Researcher: The target is a PsbP C-terminal domain-containing protein from Micromonospora. The site spans several strands, a helix and nearby loops, and we start from a 69-residue minibinder.

Target: MAPTVEMEEHTARGIQVMVPKGWKKATGGSYTDYIDPEDSGRKVRIITEKWSSSSARWAETAENGLKTRSTSCVKPYNQVSSSTETELASKPAAEFEYTCGEGDVMRHGIWRGVAQDGKAYSFYLTATDAKFAESKPIFEEMVRTFQLTGNG

Starting binder: NIFAGWTQQQIQEYLVWYRIFGLPNPDYDYDSPEDRRAFKAYEREIKRLERLAKELFPDYDFSSDDDDQ

A model of the two together, with the target as the first chain:
């Protein structure tokens, strides 16, 4: 399914990937965000970190931190799915899909990441639960266009 | 030091988590002055935590960046 927004190229920190055109760009921590100007609760986040372990451990560490430590994930946390049998840039990758909170403010996210050559790379999309299904094609296009540039 | 007694790996995983998810507002609005202040406080806290980690393991680079500034 094609994304409902026009996409444009993002290149930074060892990653090249298509991202939503016209979304507000912000950088911080170890990430770059592209935030929907019409809904600040909808965004994609792209991450590079130094990392010496596997893609599976990368995803596990991210999910555990989100679930147990992150105040941005209002309880309850629910895992919708997870997999270590997926790919990113034609390399073994790990994915998890989750919700935080409940009711009208429930947030829904999907995260995929890969570890390669002493670094880990990932991105995730979050939205309100009501907007997640219409937003998921954006995430799928990012998966399809993701490339490692080796300039991390 | 909040990291006293932690291993180097435990500290690194905590810092990775904090850099990715430490900002509390999931609906961050870049144009909101309140959200911008929270974001600046979050970036200061990252640097504080990295300094605390460096005190315990001075030969390890805990930052997320390549040092090419």
């Amino acid at each position: 399914m094609a994304p409902t927004v026009e996409m444009e190229e993002h290149t930074a920190r060892g990653i090249q990937v298509m991202v939503p055109k016209g979304w507000k760009k912000a950088t911080g921590g170890s990430y770059t965000d592209y935030i929907d100007p019409e809904d600040s609760g909808r965004k994609v986040r792209i991450i590079t970190e130094k990392w010496s372990s596997s893609s599976a451990r990368w995803a596990e560490t991210a999910e555990n931190g989100l679930k147990t430590r992150s105040t941005s994930c209002v309880k309850p946390y629910n895992q919708v799915s997870s997999s270590t049998e997926t790919e990113l840039a034609s390399k073994p990758a790990a994915e998890f899909e989750y919700t935080c909170g409940e009711g009208d403010v429930m947030r829904h996210g999907i995260w995929r990441g890969v570890a390669q050559d002493g670094k880990a790379y990932s991105f995730y999309l979050t939205a309100t639960d009501a907007k997640f299904a219409e937003s998921k094609p954006i995430f799928e296009e990012m998966v399809r266009t993701f490339q490692l540039t080796g300039n991390g | 030091n909040i990291f006293a007694g932690w291993t180097q790996q435990q500290i690194q995983e905590y810092l990775v988590w904090y850099r990715i998810f430490g900002l509390p507002n999931p609906d961050y609005d870049y144009d909101s002055p309140e959200d911008r202040r929270a974001f600046k406080a979050y970036e200061r806290e990252i640097k504080r935590l990295e300094r605390l980690a460096k005190e315990l393991f001075p030969d390890y680079d805990f930052s997320s960046d390549d040092d090419d500034q």

Modeller: The structures and outcomes here are all computed, so real binding could differ. The binder meets the site with two helices and its loops. Each design is compared with the parent, the best one so far.

Researcher: What does E13→D/R19→L do in the binder's first helix?

Modeller: It ranks far worse, with no reliable placement on the target. Binder E13 and R19 form salt bridges with target R57 and E49 in the parent. Aspartate has less reach and leucine has no charge, so either change could be responsible.

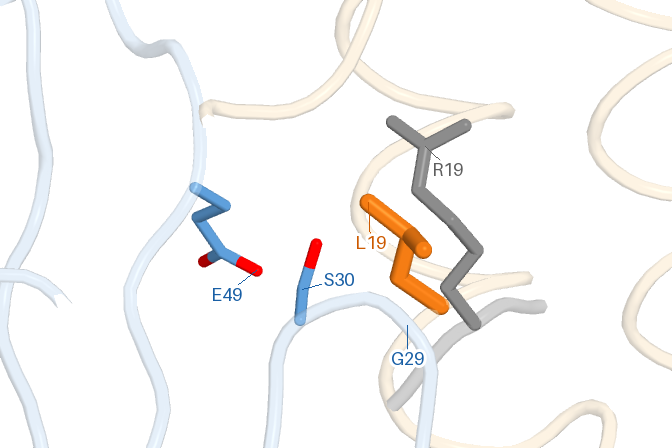
R19→L near target G29, S30 and E49, with the old side chain gray, the new one orange and target residues blue. Dashes in these pictures mark polar contacts in a single prediction; the discussion ignores those that don't recur across predictions.

Researcher: And I20→V/D29→N, in that helix and the middle loop?

Modeller: The modelled interaction gets weaker. Valine keeps the backbone hydrogen bond to target R45 and still touches I47, but misses W58, suggesting it is too short. Binder position 29 loses its faint contact with target K24.

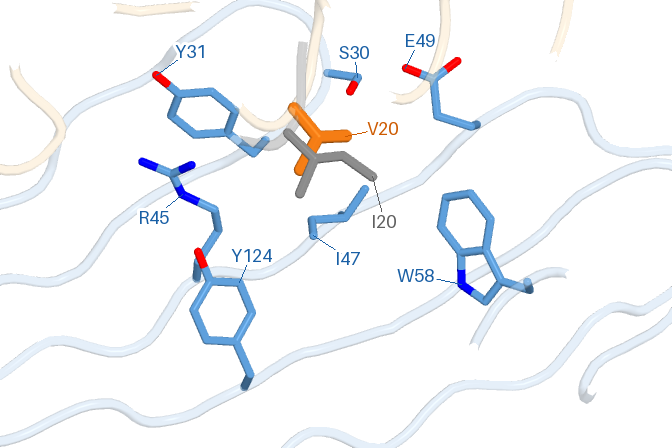
I20→V beside target R45, I47 and W58.

Researcher: What about Q12→E/I20→F/D61→E?

Modeller: This ranks worse, and the binder shifts. F20 reaches target W111 and Y124 but gives up W58 and R45, perhaps because the ring needs different space. E12 gains hydrogen bonds to target S52, while E61, in the binder's tail, loses the salt bridge to target K50.

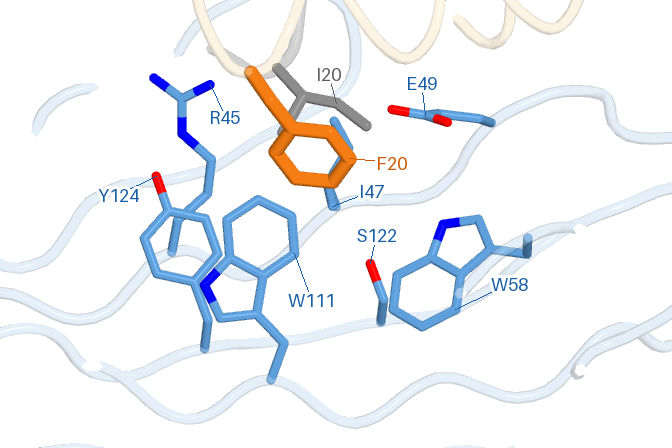
I20→F among target I47, W58, W111 and Y124.

Researcher: How does F21→I/P26→E fare?

Modeller: It is predicted to be very damaging, leaving the binding position uncertain. In the parent, F21 in the first helix lies against target A62, L66 and Y124, and P26 in the middle loop against target S72 and R107. Losing the ring may leave a hydrophobic gap, though the glutamate could also matter.

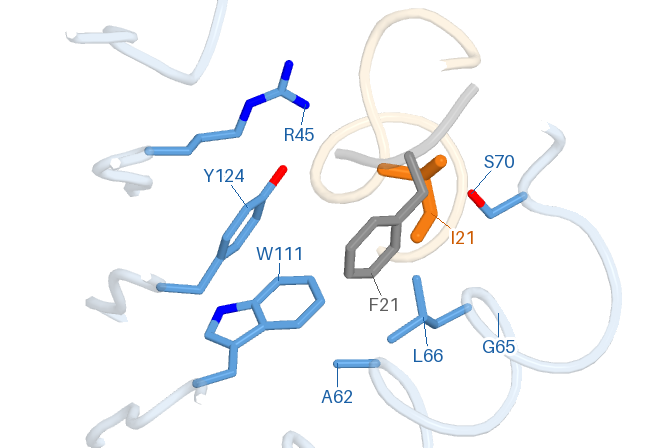
F21→I near target A62, L66 and Y124.

Researcher: What happens with P26→S/D65→P/D66→Y, all in loops?

Modeller: The design is expected to be a stronger binder and becomes the parent. Serine adds a hydroxyl and a backbone NH, and S26 hydrogen-bonds with target K43, S70, T71 and S72. The tail trades salt bridges for packing: P65 rests on target T48, E49, K50 and K119, and Y66 on target R13, G14, T48 and K119. Long charged side chains also offer hydrocarbon surface, which may explain the fit.

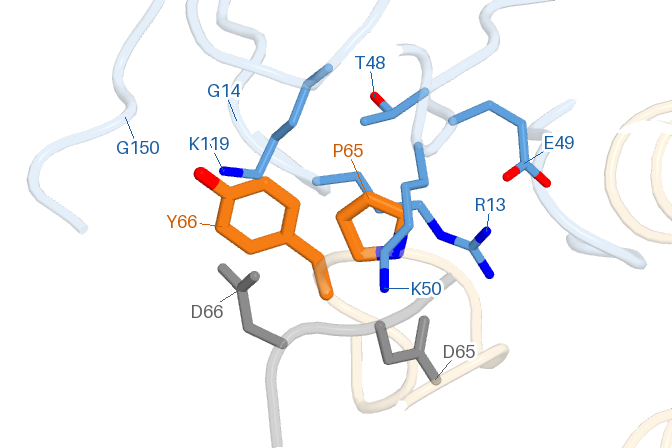
D65→P/D66→Y near target R13, T48, K50 and K119, with the old binder overlaid on the new pose.

Researcher: What about Y30→K/Y66→S in the middle loop and tail?

Modeller: The pair is predicted to be harmful. Lysine loses the tyrosine's contact with target A26 and I35, and serine leaves the target's R13 patch, only grazing G152. Removing aromatic surface plausibly costs packing.

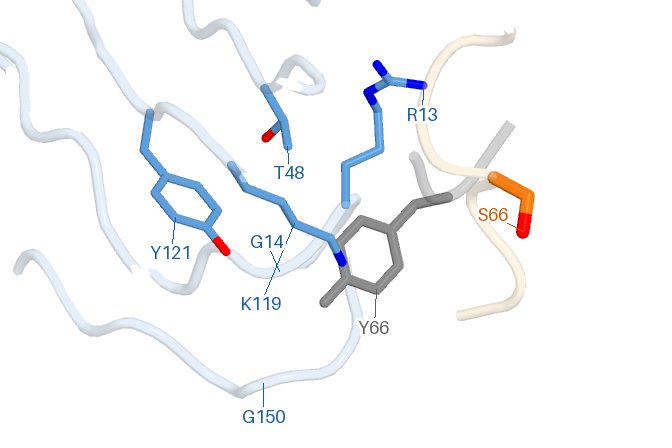
Y66→S near target R13, G14, T48 and K119.

Researcher: And E13→Y/E43→D, one in each helix?

Modeller: They are predicted to be tolerated, ranking about level, so the parent stays. Y13 exchanges the salt bridge to target R57 for packing on W51 and T61, possibly an even trade. The shorter D43 loses only marginal contact with target T27 and G28.

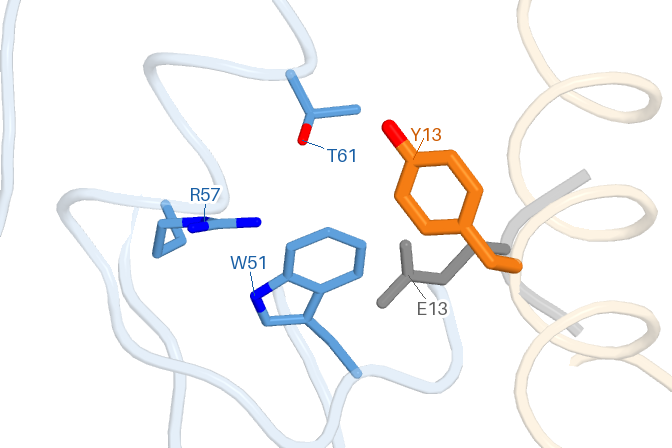
E13→Y beside target W51, R57 and T61.

Researcher: How about W17→Q/P65→F?

Modeller: The modelled interaction is about unchanged, and neither is kept. In the first helix, Q17 leaves target R69 to contact G65 and hydrogen-bond with the T61 backbone. F65 swaps proline's contacts for target R13. The new contacts may offset the lost ones.

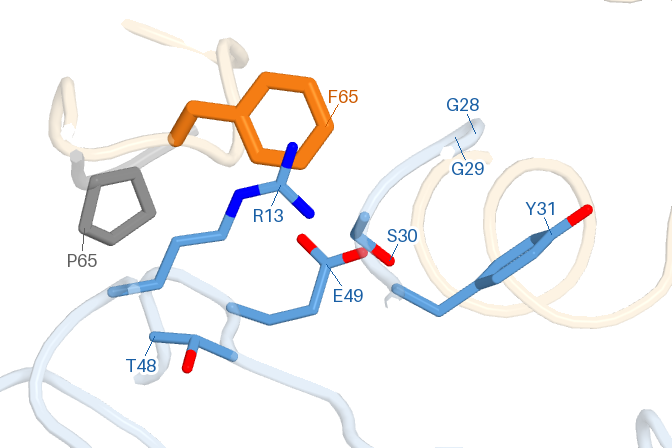
P65→F near target R13, T48 and E49.

Researcher: What does V16→I/W17→F give in the first helix?

Modeller: It ranks better, and both mutations carry forward. I16 touches target E49, W51 and W58, as valine does, but with an extra carbon. Where tryptophan rests on target R69, F17 settles against W51, W58, T61 and A62. The smaller ring seems to suit this largely hydrophobic surface, though the pair shares the credit.

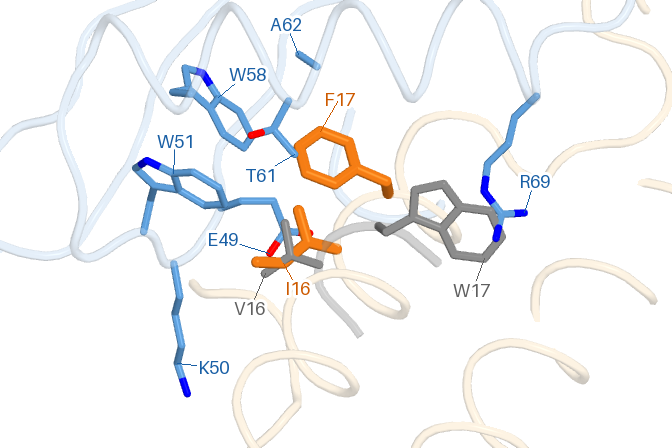
V16→I/W17→F among target W51, W58, T61 and A62.

Researcher: And Y30→L/E43→R?

Modeller: This is predicted to be advantageous and becomes the parent. From the second helix, the long R43 donates a hydrogen bond to the backbone of target T27, which glutamate only brushes. Binder Y30 has no consistent contact by this stage, and leucine just skims target A26, so contacts say little about its role.

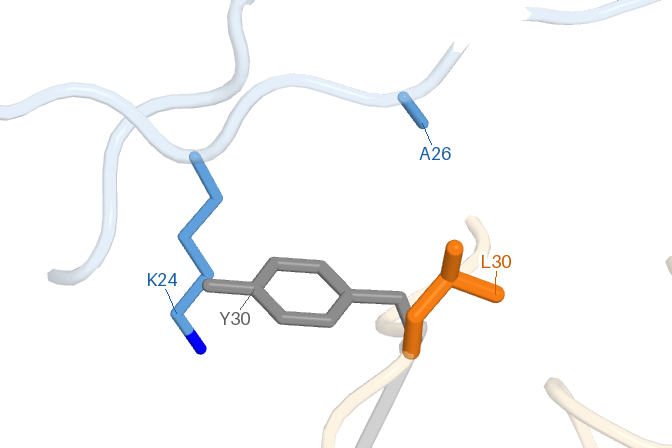
Y30→L near target K24 and A26.

Researcher: What comes of Y18→E/D29→F/Y42→R?

Modeller: The modelled interaction gets much weaker, although E18 gains a salt bridge to target R69. F29 lies against target K24 but cannot pair with its charge as aspartate does. In the second helix, R42 loses the tyrosine's packing and hydrogen bonds with target G29 and Y31. These losses probably outweigh the gain.

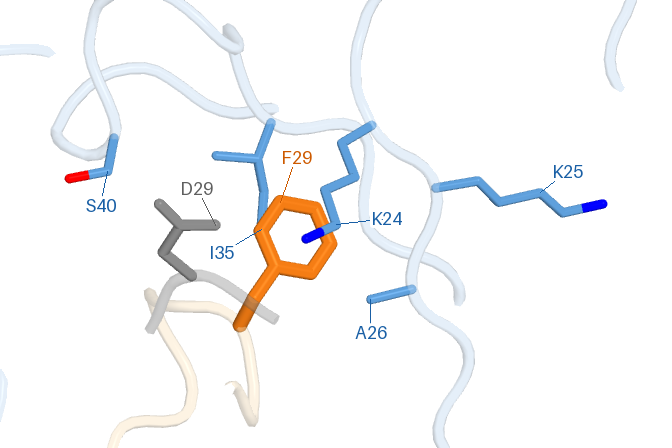
D29→F near target K24, A26 and I35.

Researcher: What about I16→V/F39→Y?

Modeller: A weaker binder is expected. V16 still touches target E49 and W58, with less bulk. In the second helix, Y39 replaces packing on target T27 and G28 with a hydrogen bond to the T27 backbone. Either change may loosen the fit, but the contacts don't settle which.

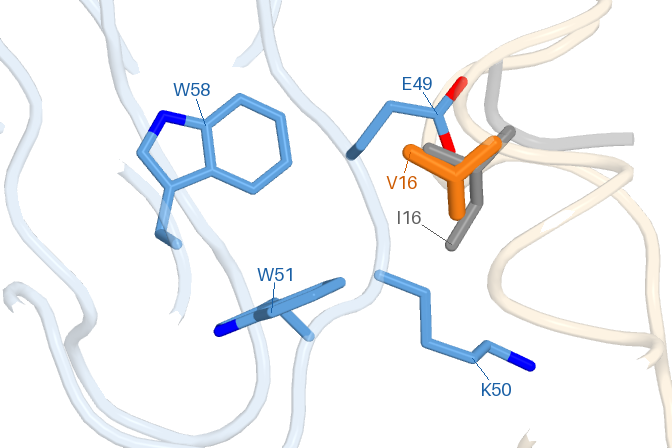
I16→V beside target E49, W51 and W58.

Researcher: And E13→R/F17→V/D31→E?

Modeller: The design ranks far worse and has no dependable pose. Valine is probably too small to cover target W58, T61, A62 and R69 as F17 does. Binder E13 has little contact to lose, but arginine brings positive charge near target R57 and R69. Lengthening D31 in the middle loop may also disturb its salt bridge with target K24.

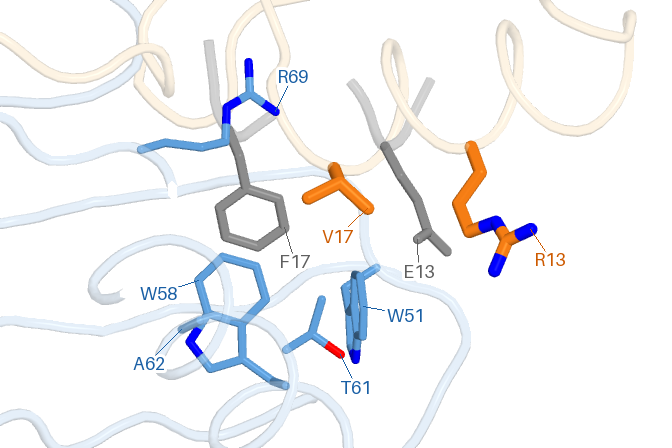
E13→R/F17→V near target W51, W58, T61 and R69, with the variant overlaid on the parent's pose.

Researcher: How does F21→H/D31→E do?

Modeller: It is predicted to be very harmful, again without a convincing placement. Binder F21 sits among target G65, L66, R69, S70 and W111, where a smaller, more polar ring may fit poorly. But D31→E appears in the previous design too, so it remains a suspect.

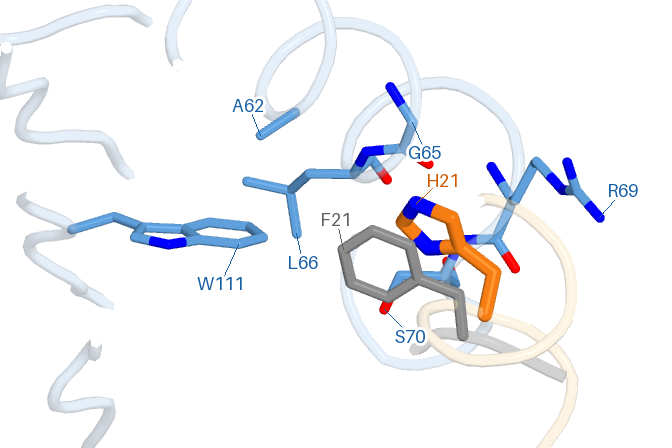
F21→H among target L66, R69, S70 and W111, with the variant overlaid on the parent's pose.

Researcher: What about Y18→E/R19→Y in the first helix?

Modeller: A much weaker binder is expected. E18 again pairs with target R69, but Y19 loses arginine's salt bridge to target E49 and its packing on G29 and S30. The binder moves, and its I16, F17 and I20 all leave target W58. Arginine may help hold this helix in place, though E18 could contribute to the loss.

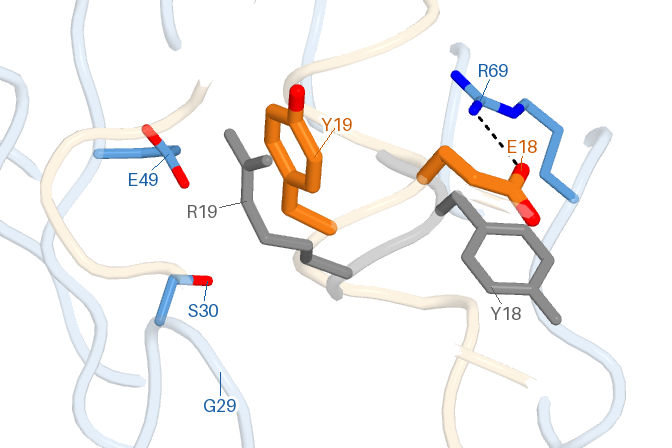
Y18→E/R19→Y near target G29, S30, E49 and R69.

Researcher: And D29→E/Y66→I?

Modeller: This ranks far worse. E29 keeps its charge but trades the salt bridge with target K24 for a hydrogen bond to S40. I66 loses the tyrosine's packing around target R13 and K119 and its hydrogen bond to the G150 backbone. Hydrophobicity alone seems unable to replace that flat ring and hydroxyl.

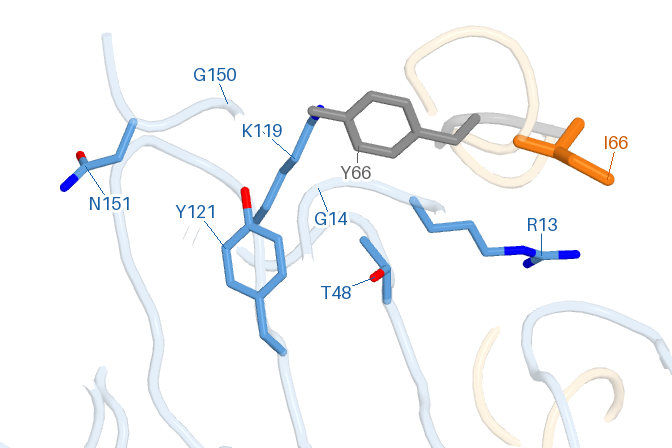
Y66→I near target R13, K119, G150 and N151.

Researcher: What does F17→M/R43→Q do?

Modeller: It is predicted to be harmless but about level, so the parent stays. Flexible methionine keeps contact with target W58, T61 and A62, though not R69. Q43 loses the hydrogen bond to target T27, which therefore looks dispensable.

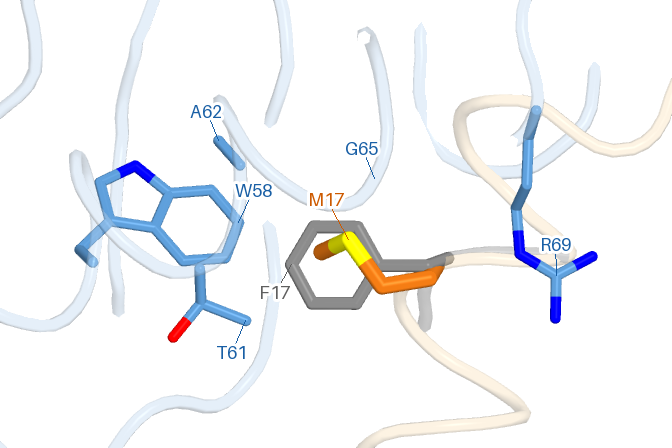
F17→M beside target W58, T61, A62 and R69.

Researcher: Which design is best overall?

Modeller: The one carrying V16→I/W17→F/P26→S/Y30→L/E43→R/D65→P/D66→Y. It ranks far better than the start, and its interface is predicted with confidence.

Final binder: NIFAGWTQQQIQEYLIFYRIFGLPNSDYDLDSPEDRRAFKAYRREIKRLERLAKELFPDYDFSSPYDDQ

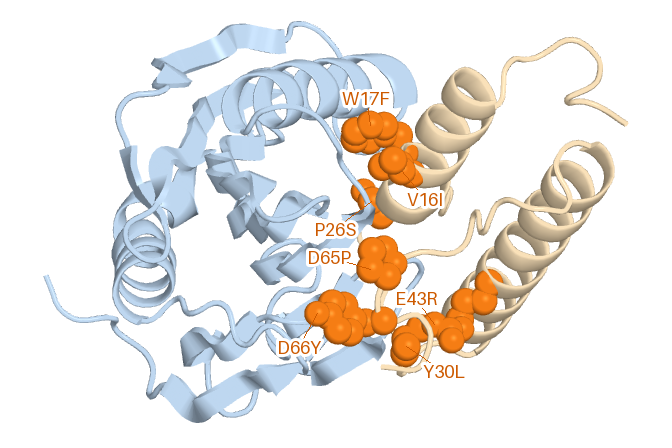
The final complex, with the target pale blue, the binder pale orange and side chains that differ from the start as orange spheres.

Researcher: So what does this target want from a binder?

Modeller: Every design changes several residues, so individual preferences are inferences. The predictions favor a hydrophobic face on the first helix, with binder I16, F17 and I20 around target W58, and F21 against target L66 and W111. Position 17 also appears to accept methionine. Beside that face, they favor binder R19 paired with target E49.

In the middle loop, they favor a small hydrogen-bonding residue at 26, and aspartates at 27, 29 and 31 facing target R107 and K24. The second helix contributes F39 and Y42 along target T27 to Y31. In the tail, Y66 covers the target's R13 and K119 patch, with P65 alongside. Binder positions 13 and 43 look more adaptable.

The predictions argue against valine or phenylalanine at binder position 20, and against replacing R19, F21, Y42, Y66 or the aspartates at 29 and 31. Designs that give up these features rank worse, even when they gain a salt bridge elsewhere.